# Nanobody design review: an Arabidopsis pectinesterase inhibitor domain protein

The target is a pectinesterase inhibitor domain-containing protein from Arabidopsis thaliana.

Target sequence: MAVNTSFCYEFMKSIPQIATLDIYDLTKFLINYDFQITLDLTKHFQSLTNNTTDRSSKDSYKLCLDLFSLIDPLETALKALAANDYDTLNTNIGVMSQYAEECGSELSSIIKPISKLSKGVSIVENVSDIVLVISECFLRKKKIRCKKSLPKSIIMN

Starting nanobody, numbered sequentially rather than by an antibody scheme: DVQLVESGGGLVQPGGSLRLSCAASGRTSDIFAMGWFRQAPGKEREFVVAIYNKGITRDAVSLEGRFTISRDNAKNTVYLQINSLRPEDTAVYYCASRGLGGGFNISDPSSYNYWGQGTLVTVSS

Structure prediction before any mutation:
């Protein structure tokens, strides 16, 4: 697992309130951020699924809709974080990251892509990857599995 | 360490139906998705249908919905139901699985870590 370090730096910089959060509150903030983006994406994918006649594009939008309509991983991740159950947290955020990656691959094959949707899906993937690294490196305290993919400002804090 | 064993292949008449099974063993808790692929003589291996760990399915558009995947979690087994069989469905059918952090596309065979040996389906003309 790896995080896009350029995305991570720019994303964290774009939200000044992150600088005041400890690791627990940062993790909670990021999971909730994913939750909000996911809800917005499902509305758009539902509309596209209903209004697209090309079977190949419709099936790709339908898959994205189905994957993101399963909000259970994000709800489970929030409950797991509150319970200090970092194994469950890691597993469920890993599922969210994978769903976003799958949807992104589907969207890249569509002849007339909608860049706003691709960006939203990419945000869910990247934010989920950040949470995954935080879970492994800072919450689970498993030093030997960590990758140096997070910005130093997060690691040094 | 996932082992996959397909069964149920055989000779069928056009218009018939066939159900293939794929039993998984080993570290089955690591499975994120399972899929069916097929390879006809002289052709590339092609995607048929897959199922994610949460039950969402994805099928190949070109197969017109004639192929359905289902799963029995208690037996760690997925099934491929093939309906309205045509001579062009003659192929070796492969079961495959992948874990978290695997490939990027459910329909891409390079995304799958483990493969069965295949089972032959022959549709007589």
């Amino acid at each position: 697992m790896a995080v896009n370090t350029s995305f991570c730096y720019e994303f964290m910089k774009s939200i000044p309130q992150i600088a005041t959060l400890d690791i627990y509150d940062l993790t909670k903030f990021l999971i909730n951020y994913d939750f909000q983006i996911t809800l917005d994406l499902t509305k758009h994918f539902q509309s596209l699924t209903n209004n697209t006649t090309d079977r190949s594009s419709k099936d790709s939008y339908k898959l994205c809709l189905d994957l993101f309509s399963l909000i259970d991983p994000l709800e489970t991740a929030l409950k797991a974080l509150a319970a200090n159950d970092y194994d469950t947290l890691n597993t469920n955020i890993g599922v969210m990251s994978q769903y976003a990656e799958e949807c992104g691959s589907e969207l890249s094959s569509i002849i007339k892509p909608i860049s706003k949707l691709s960006k939203g899906v990419s945000i869910v993937e990247n934010v989920s990857d950040i949470v995954l690294v935080i879970s492994e490196c800072f919450l689970r305290k498993k030093k030997i599995r960590c990758k140096k993919s997070l910005p130093k400002s997060i690691i040094m804090n | 360490d996932v082992q996959l064993v397909e069964s149920g292949g055989g000779l069928v008449q056009p218009g018939g139906s066939l159900r293939l099974s794929c039993a998984a063993s080993g570290r089955t808790s690591d499975i994120f998705a399972m899929g069916w692929f097929r390879q006809a003589p002289g052709k590339e291996r092609e995607f048929v249908v897959a199922i994610y760990n949460k039950g969402i399915t994805r099928d190949a558009v070109s197969l017109e919905g004639r192929f359905t995947i289902s799963r029995d979690n208690a037996k760690n087994t997925v099934y491929l139901q093939i309906n309205s069989l045509r001579p062009e469905d003659t192929a070796v059918y492969y079961c495959a699985s992948r874990g978290l952090g695997g490939g990027f596309n459910i329909s891409d065979p390079s995304s799958y870590n483990y493969w069965g040996q295949g089972t032959l389906v022959t549709v007589s003309s």

Every complex described here is a model, and every binding outcome is predicted from it rather than measured.

## Round 1: Arg58Lys and Ser107Glu

In the binder's CDR2, Arg58 rests against target Leu63 and forms a salt bridge with target Glu106, while Ser107 in CDR3 has no consistent partner. The double mutant underperforms the starting design in silico, so the start remains the parent. No reliable bound pose emerges. Lysine keeps the charge but lacks arginine's broad guanidinium group, which may matter, though either mutation could be responsible.

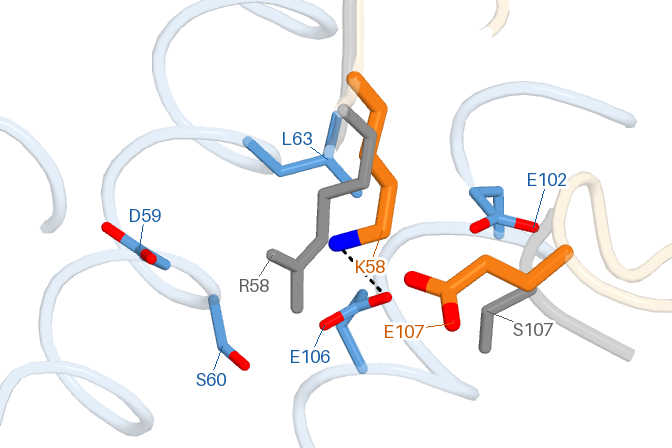
Arg58Lys and Ser107Glu, with old side chains gray, new ones orange, and target residues including Leu63 and Glu106 blue. Here and below, any dashes link polar atoms that lie close in one sampled model; only those that persist from model to model count as bonds in the text.

## Round 2: Phe32Tyr and Leu100Gly

Phe32 in CDR1 lies against target Gln98 and Tyr99, and Leu100 in CDR3 covers target Val95. This pair underperforms in silico and is dropped. Its placement on the target is uncertain; lost hydrophobic contact, a poorly accommodated hydroxyl, or both could explain the result.

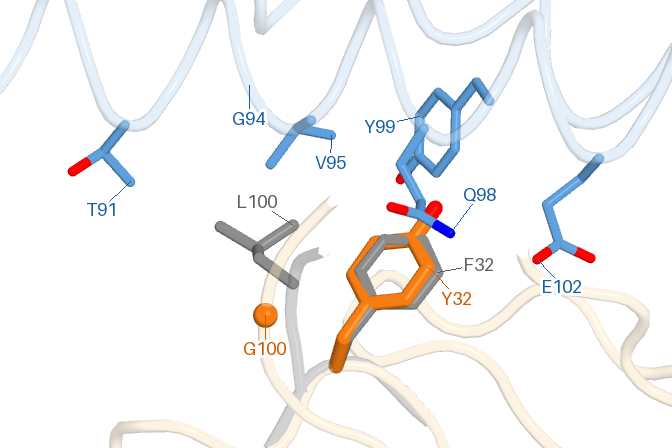
Phe32Tyr and Leu100Gly overlaid on the parent's pose, near target Val95, Gln98 and Tyr99.

## Round 3: Arg58Thr

Binder Arg58, the partner of target Leu63 and Glu106, changes alone. Threonine underperforms in silico, and arginine stays. The model settles on no clear complex, plausibly because a short, neutral side chain cannot replace the salt bridge.

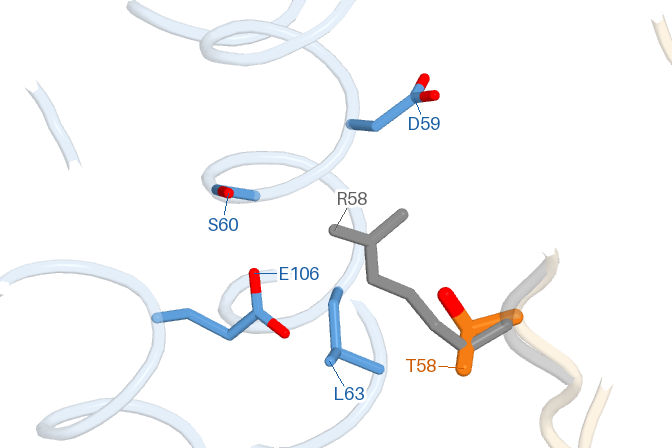
Arg58Thr overlaid on the parent's pose, near target Leu63 and Glu106.

## Round 4: Ser107Leu

Binder Ser107 makes no lasting contact with the target. In silico, leucine underperforms the parent and is discarded. The variant has no dependable pose, and the contacts do not explain why.

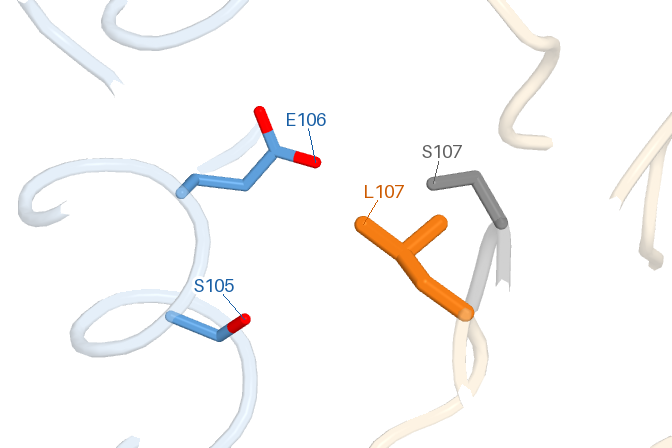
Ser107Leu beside target Ser105 and Glu106.

## Round 5: Asp59Thr

The binder's Asp59, in CDR2, only grazes target Arg55. The parent outperforms this mutant in silico and is retained. The new binding mode is unresolved. A weak charge attraction may be lost, but so slight a contact is thin evidence.

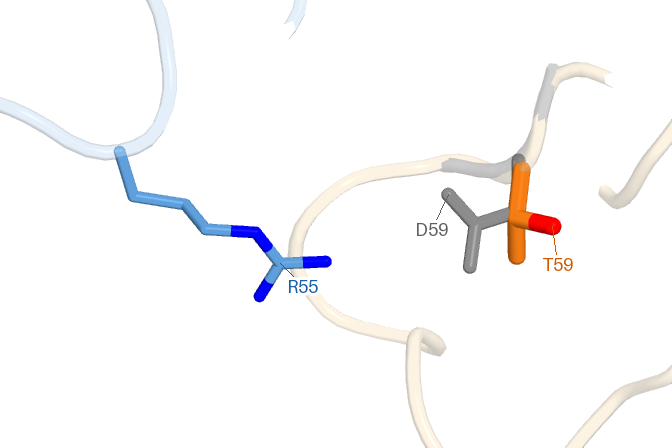
Binder Asp59Thr overlaid on the parent's pose, near target Arg55.

## Round 6: Gly99Leu and Phe104Ser

Within CDR3, Gly99 has no regular target contact, and Phe104 brushes target Glu101 and Glu102. The variant outperforms the parent in silico by a wide margin and replaces it.

Binder Ser104 now sits against target Glu101, Leu99 still has no regular partner, and binder Asn53 gains a hydrogen bond to target Tyr99. A small polar residue may suit this acidic stretch of helix better than a phenyl ring, and leucine may restrict the loop's flexibility. Neither mutation can be credited separately.

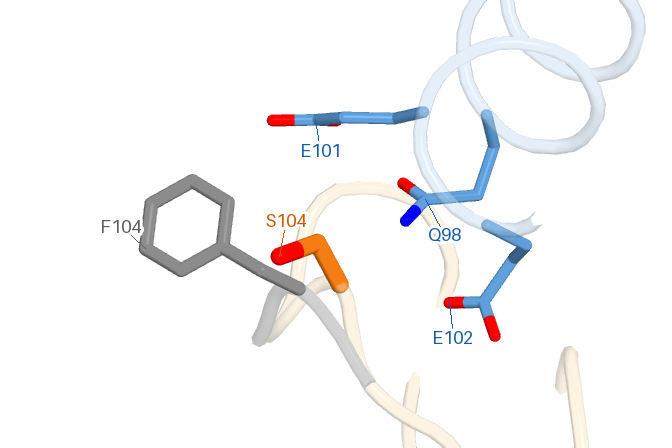
Phe104Ser beside target Gln98, Glu101 and Glu102.

## Round 7: Arg58Thr and Gly103Asn

In the new parent, binder Arg58 touches target Leu63 and forms salt bridges with target Asp59 and Glu106. The backbone of CDR3 Gly103 hydrogen-bonds to target Gln98. The mutant underperforms heavily in silico and is set aside. It cannot be placed reliably. Losing arginine probably contributes, as in round 3, and asparagine may also strain the loop.

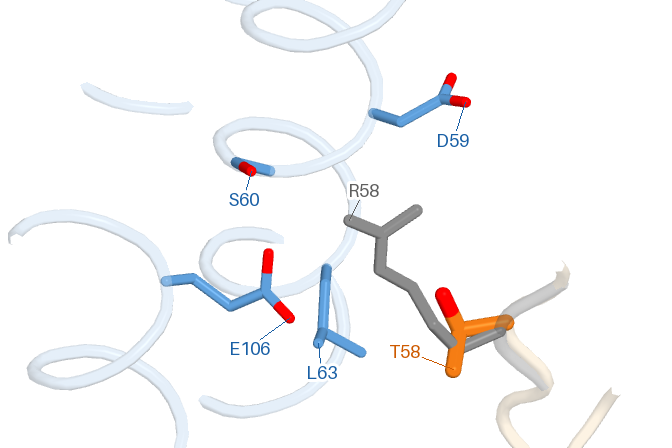
Arg58Thr overlaid on the parent's pose, near target Asp59, Leu63 and Glu106.

## Round 8: Ile56Val and Leu100Ile

Ile56 in CDR2 contacts target Asp66, Leu67 and Leu70, while binder Leu100 meets target Val95 and Gln98. The variant roughly matches the parent in silico and is not adopted. Val56 keeps target Asp66 and Leu67 but loses Leu70, and Ile100 only skims target Thr91, Val95 and Gln98. These sites appear to tolerate modest aliphatic changes.

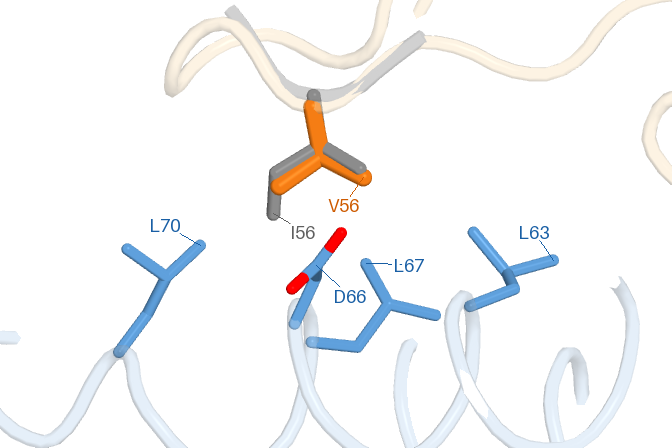
Ile56Val beside target Asp66, Leu67 and Leu70.

## Round 9: Tyr52Asn and Arg58Phe

Tyr52 in CDR2 lies across target Leu63, Leu67 and Glu102, hydrogen-bonding to the last. Binder Arg58 pairs with target Asp59 and Glu106. Replacing both gives a design that badly underperforms in silico, leaving the parent unchanged. No convincing complex forms in the model, perhaps because the target's leucines lose their aromatic cover just as its acids lose their countercharge.

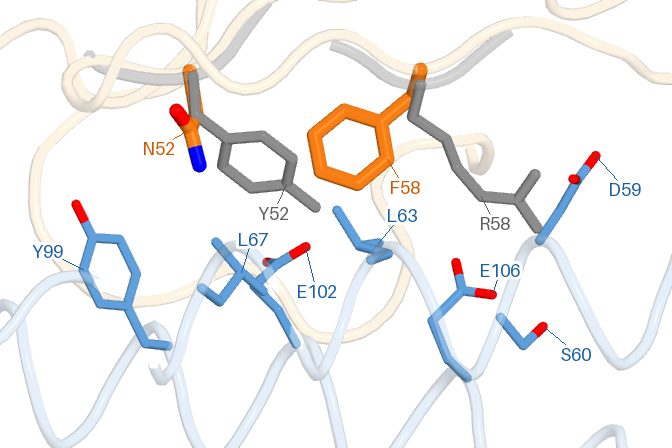
Tyr52Asn and Arg58Phe overlaid on the parent's pose, near target Leu63, Leu67, Glu102 and Glu106.

## Round 10: Asn53Asp

Asn53 in CDR2 hydrogen-bonds to target Tyr99. Aspartate outperforms it in silico and is carried forward. The same bond persists, so the contacts alone do not explain the gain, although a carboxylate may be a better acceptor for the tyrosine hydroxyl.

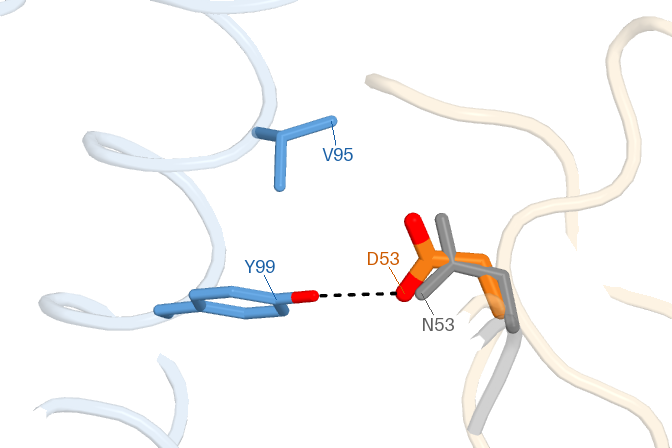
Asn53Asp beside target Val95 and Tyr99.

## Round 11: Tyr52Gly and Asn105Lys

Binder Tyr52 covers target Leu63, Leu67 and Glu102. Asn105 in CDR3 hydrogen-bonds to target Ser105 and, through backbone, to Glu102. In silico the pair underperforms severely and is rejected. Its pose is undetermined. Removing the ring probably leaves a gap, and lysine may disturb the polar contacts.

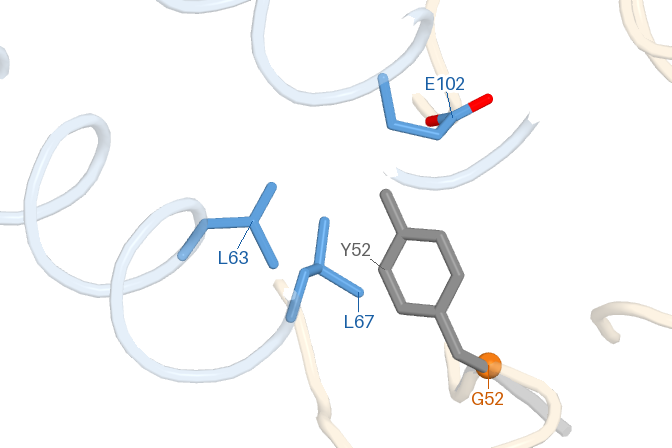
Tyr52Gly overlaid on the parent's pose, near target Leu63, Leu67 and Glu102.

## Round 12: Phe32Pro

Binder Phe32 leans on target Gln98 and Tyr99. Proline greatly underperforms in silico, so phenylalanine remains. Pro32 makes no sustained contact, binder Arg58 loses its packing against target Asp59, and binder Asn105 loses its bond to target Ser105. The aromatic ring may help seat the whole nanobody, though proline could also distort CDR1.

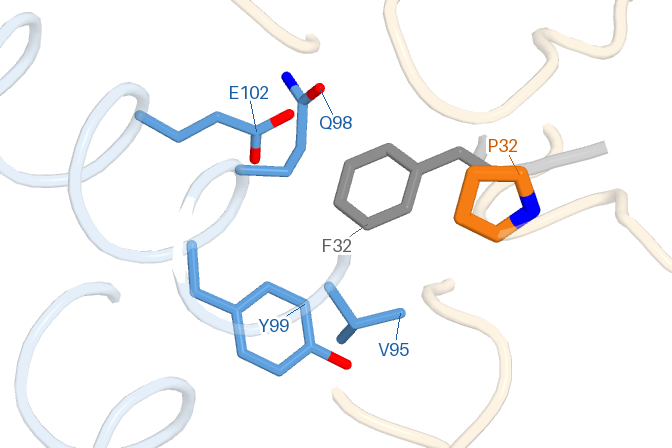
Phe32Pro beside target Gln98 and Tyr99.

## Round 13: Arg58Lys and Gly103Asp

Binder Arg58 runs along target Asp59 and Leu63 and pairs with Glu106, while binder Gly103 makes its backbone bond to target Gln98. The parent far outperforms this variant in silico and stands.

Lys58 keeps the salt bridge but leaves target Asp59 and Leu63, and Asp103 brings a negative charge close to target Glu101. CDR3 contacts also shift: Gly102 and Ser104 gain backbone bonds to target Gln98 and Glu101 respectively, while Ser104 loses its packing. Charge repulsion and reduced packing are both plausible causes.

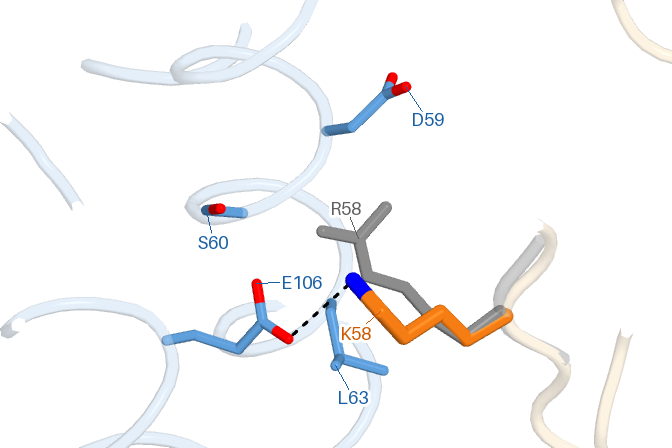
Arg58Lys beside target Asp59, Leu63 and Glu106.

## Round 14: Arg58Leu

The only mutation replaces binder Arg58, which contacts target Asp59, Leu63 and Glu106. Leucine underperforms sharply in silico and is not kept. No trustworthy pose results, suggesting that hydrophobic bulk cannot substitute for arginine's reach and charge.

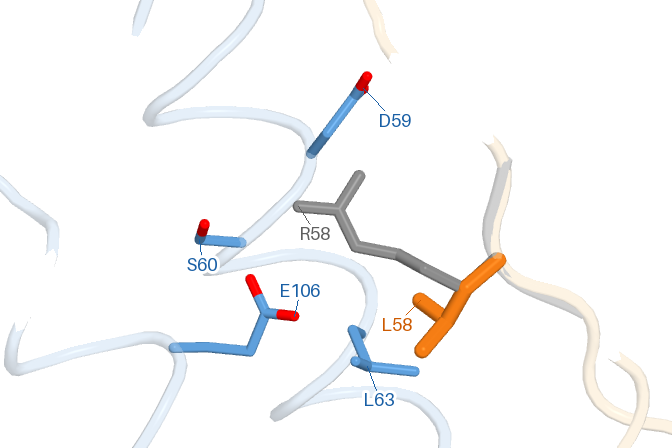
Arg58Leu overlaid on the parent's pose, near target Asp59, Leu63 and Glu106.

## Round 15: Tyr52Phe and Arg58Tyr

Binder Tyr52 hydrogen-bonds to target Glu102, binder Arg58 pairs with target Glu106, and both touch target Leu63. By a large margin, the combination underperforms in silico and is dropped. Its bound arrangement is unclear. Earlier single mutations make the arginine loss the likelier cause, but this round does not separate them.

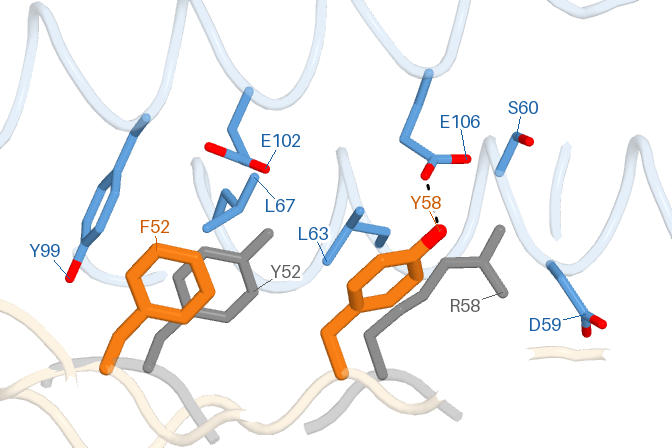
Tyr52Phe and Arg58Tyr beside target Leu63, Leu67, Glu102 and Glu106.

## Round 16: Tyr52Phe and Ile56Val

Binder Tyr52 spans target Leu63, Leu67 and Glu102, and binder Ile56 meets target Asp66, Leu67 and Leu70. This pair outperforms the parent in silico and becomes the new parent.

Phe52 and Val56 keep those packing partners, without the hydroxyl's bond to target Glu102. Binder Asp53 now also presses against target Tyr99, while binder Gly101 and Gly103 lose their backbone bonds to target Gln98. The ring at position 52 thus seems more important than its hydroxyl, though neither mutation is tested alone.

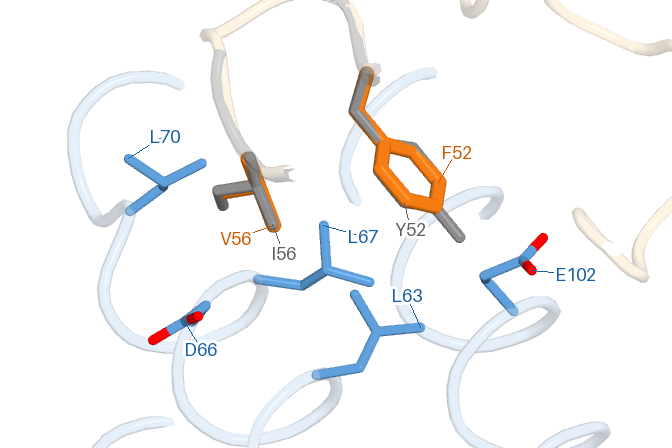
Tyr52Phe and Ile56Val beside target Leu63, Asp66, Leu67, Leu70 and Glu102.

## Round 17: Ser104Thr

Binder Ser104 rests on target Glu101. Threonine performs about equally in silico, and serine is retained. Thr104 makes the same contact, so its extra methyl group appears tolerated but unhelpful.

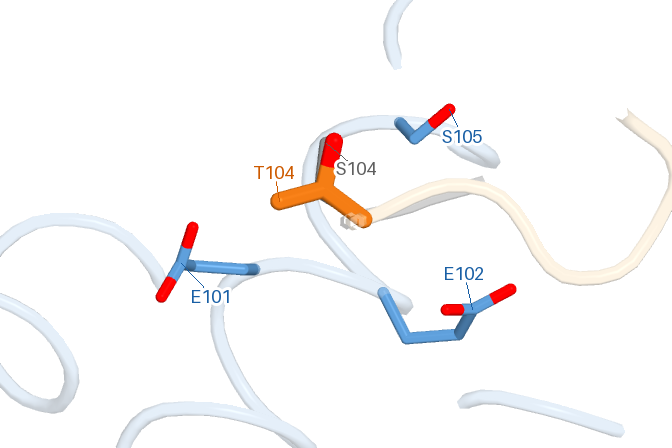
Ser104Thr beside target Glu101, Glu102 and Ser105.

## Round 18: Phe52Leu and Ile106Arg

Binder Phe52 covers target Leu63, Leu67 and Glu102. Ile106 in CDR3 engages the same glutamate through packing and a backbone hydrogen bond. The variant underperforms in silico, and the parent stays.

Leu52 touches only target Glu102, while Arg106 turns to a salt bridge with target Glu106. Some contacts appear elsewhere, but binder Val56, Val61 and Leu100 lose target Leu70, Asp59 and Thr91 respectively. The added charge pair apparently fails to offset the lost packing.

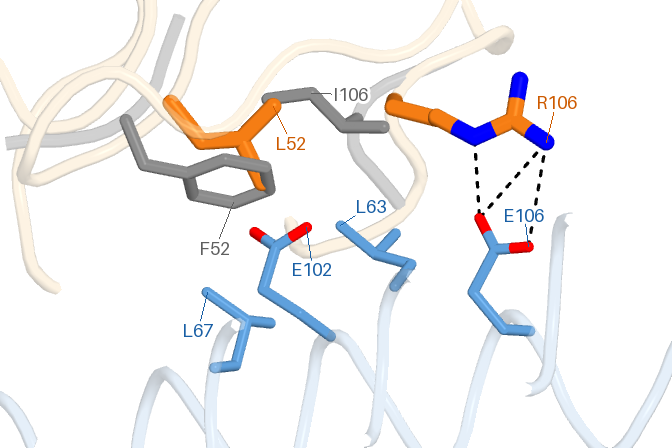
Phe52Leu and Ile106Arg beside target Leu63, Leu67, Glu102 and Glu106.

## The final design

The best design comes from round 16 and carries Tyr52Phe, Asn53Asp, Ile56Val, Gly99Leu and Phe104Ser. It far outperforms the start in silico, and its interface is modeled with confidence.

Final sequence: DVQLVESGGGLVQPGGSLRLSCAASGRTSDIFAMGWFRQAPGKEREFVVAIFDKGVTRDAVSLEGRFTISRDNAKNTVYLQINSLRPEDTAVYYCASRLLGGGSNISDPSSYNYWGQGTLVTVSS

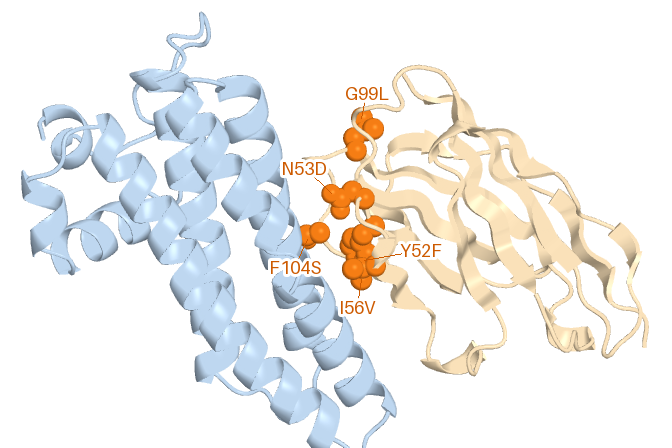
The final complex, with the target pale blue, the binder pale orange, and side chains that differ from the start as orange spheres.

## What the predictions favor

On this largely helical surface, the predictions favor arginine at binder position 58, lying along target Asp59 and Leu63 and pairing with Glu106. Every variant that replaces it underperforms, though only threonine and leucine are tested alone. They also favor aromatic rings: binder Phe52 over target Leu63, Leu67 and Glu102, and binder Phe32 against target Gln98 and Tyr99. Aspartate is preferred to asparagine at binder position 53, bonding to that same tyrosine.

Aliphatic binder residues supply further packing, with Val56 on target Asp66, Leu67 and Leu70, and Leu100 on target Thr91, Val95 and Gln98. Serine or threonine suits binder position 104 beside target Glu101, in designs that also carry Leu99. Binder Arg98 forms a salt bridge with target Glu102, and framework Val61 touches target Arg55 and Asp59, but neither is varied.

The predictions argue against proline at binder position 32, threonine at 59 and leucine at 107. With less certainty, because the mutations come in pairs, they discourage removing the ring at 52, cutting Leu100 to glycine, putting a positive charge at 105 or 106, and replacing Gly103, particularly with an acid that would face target Glu101.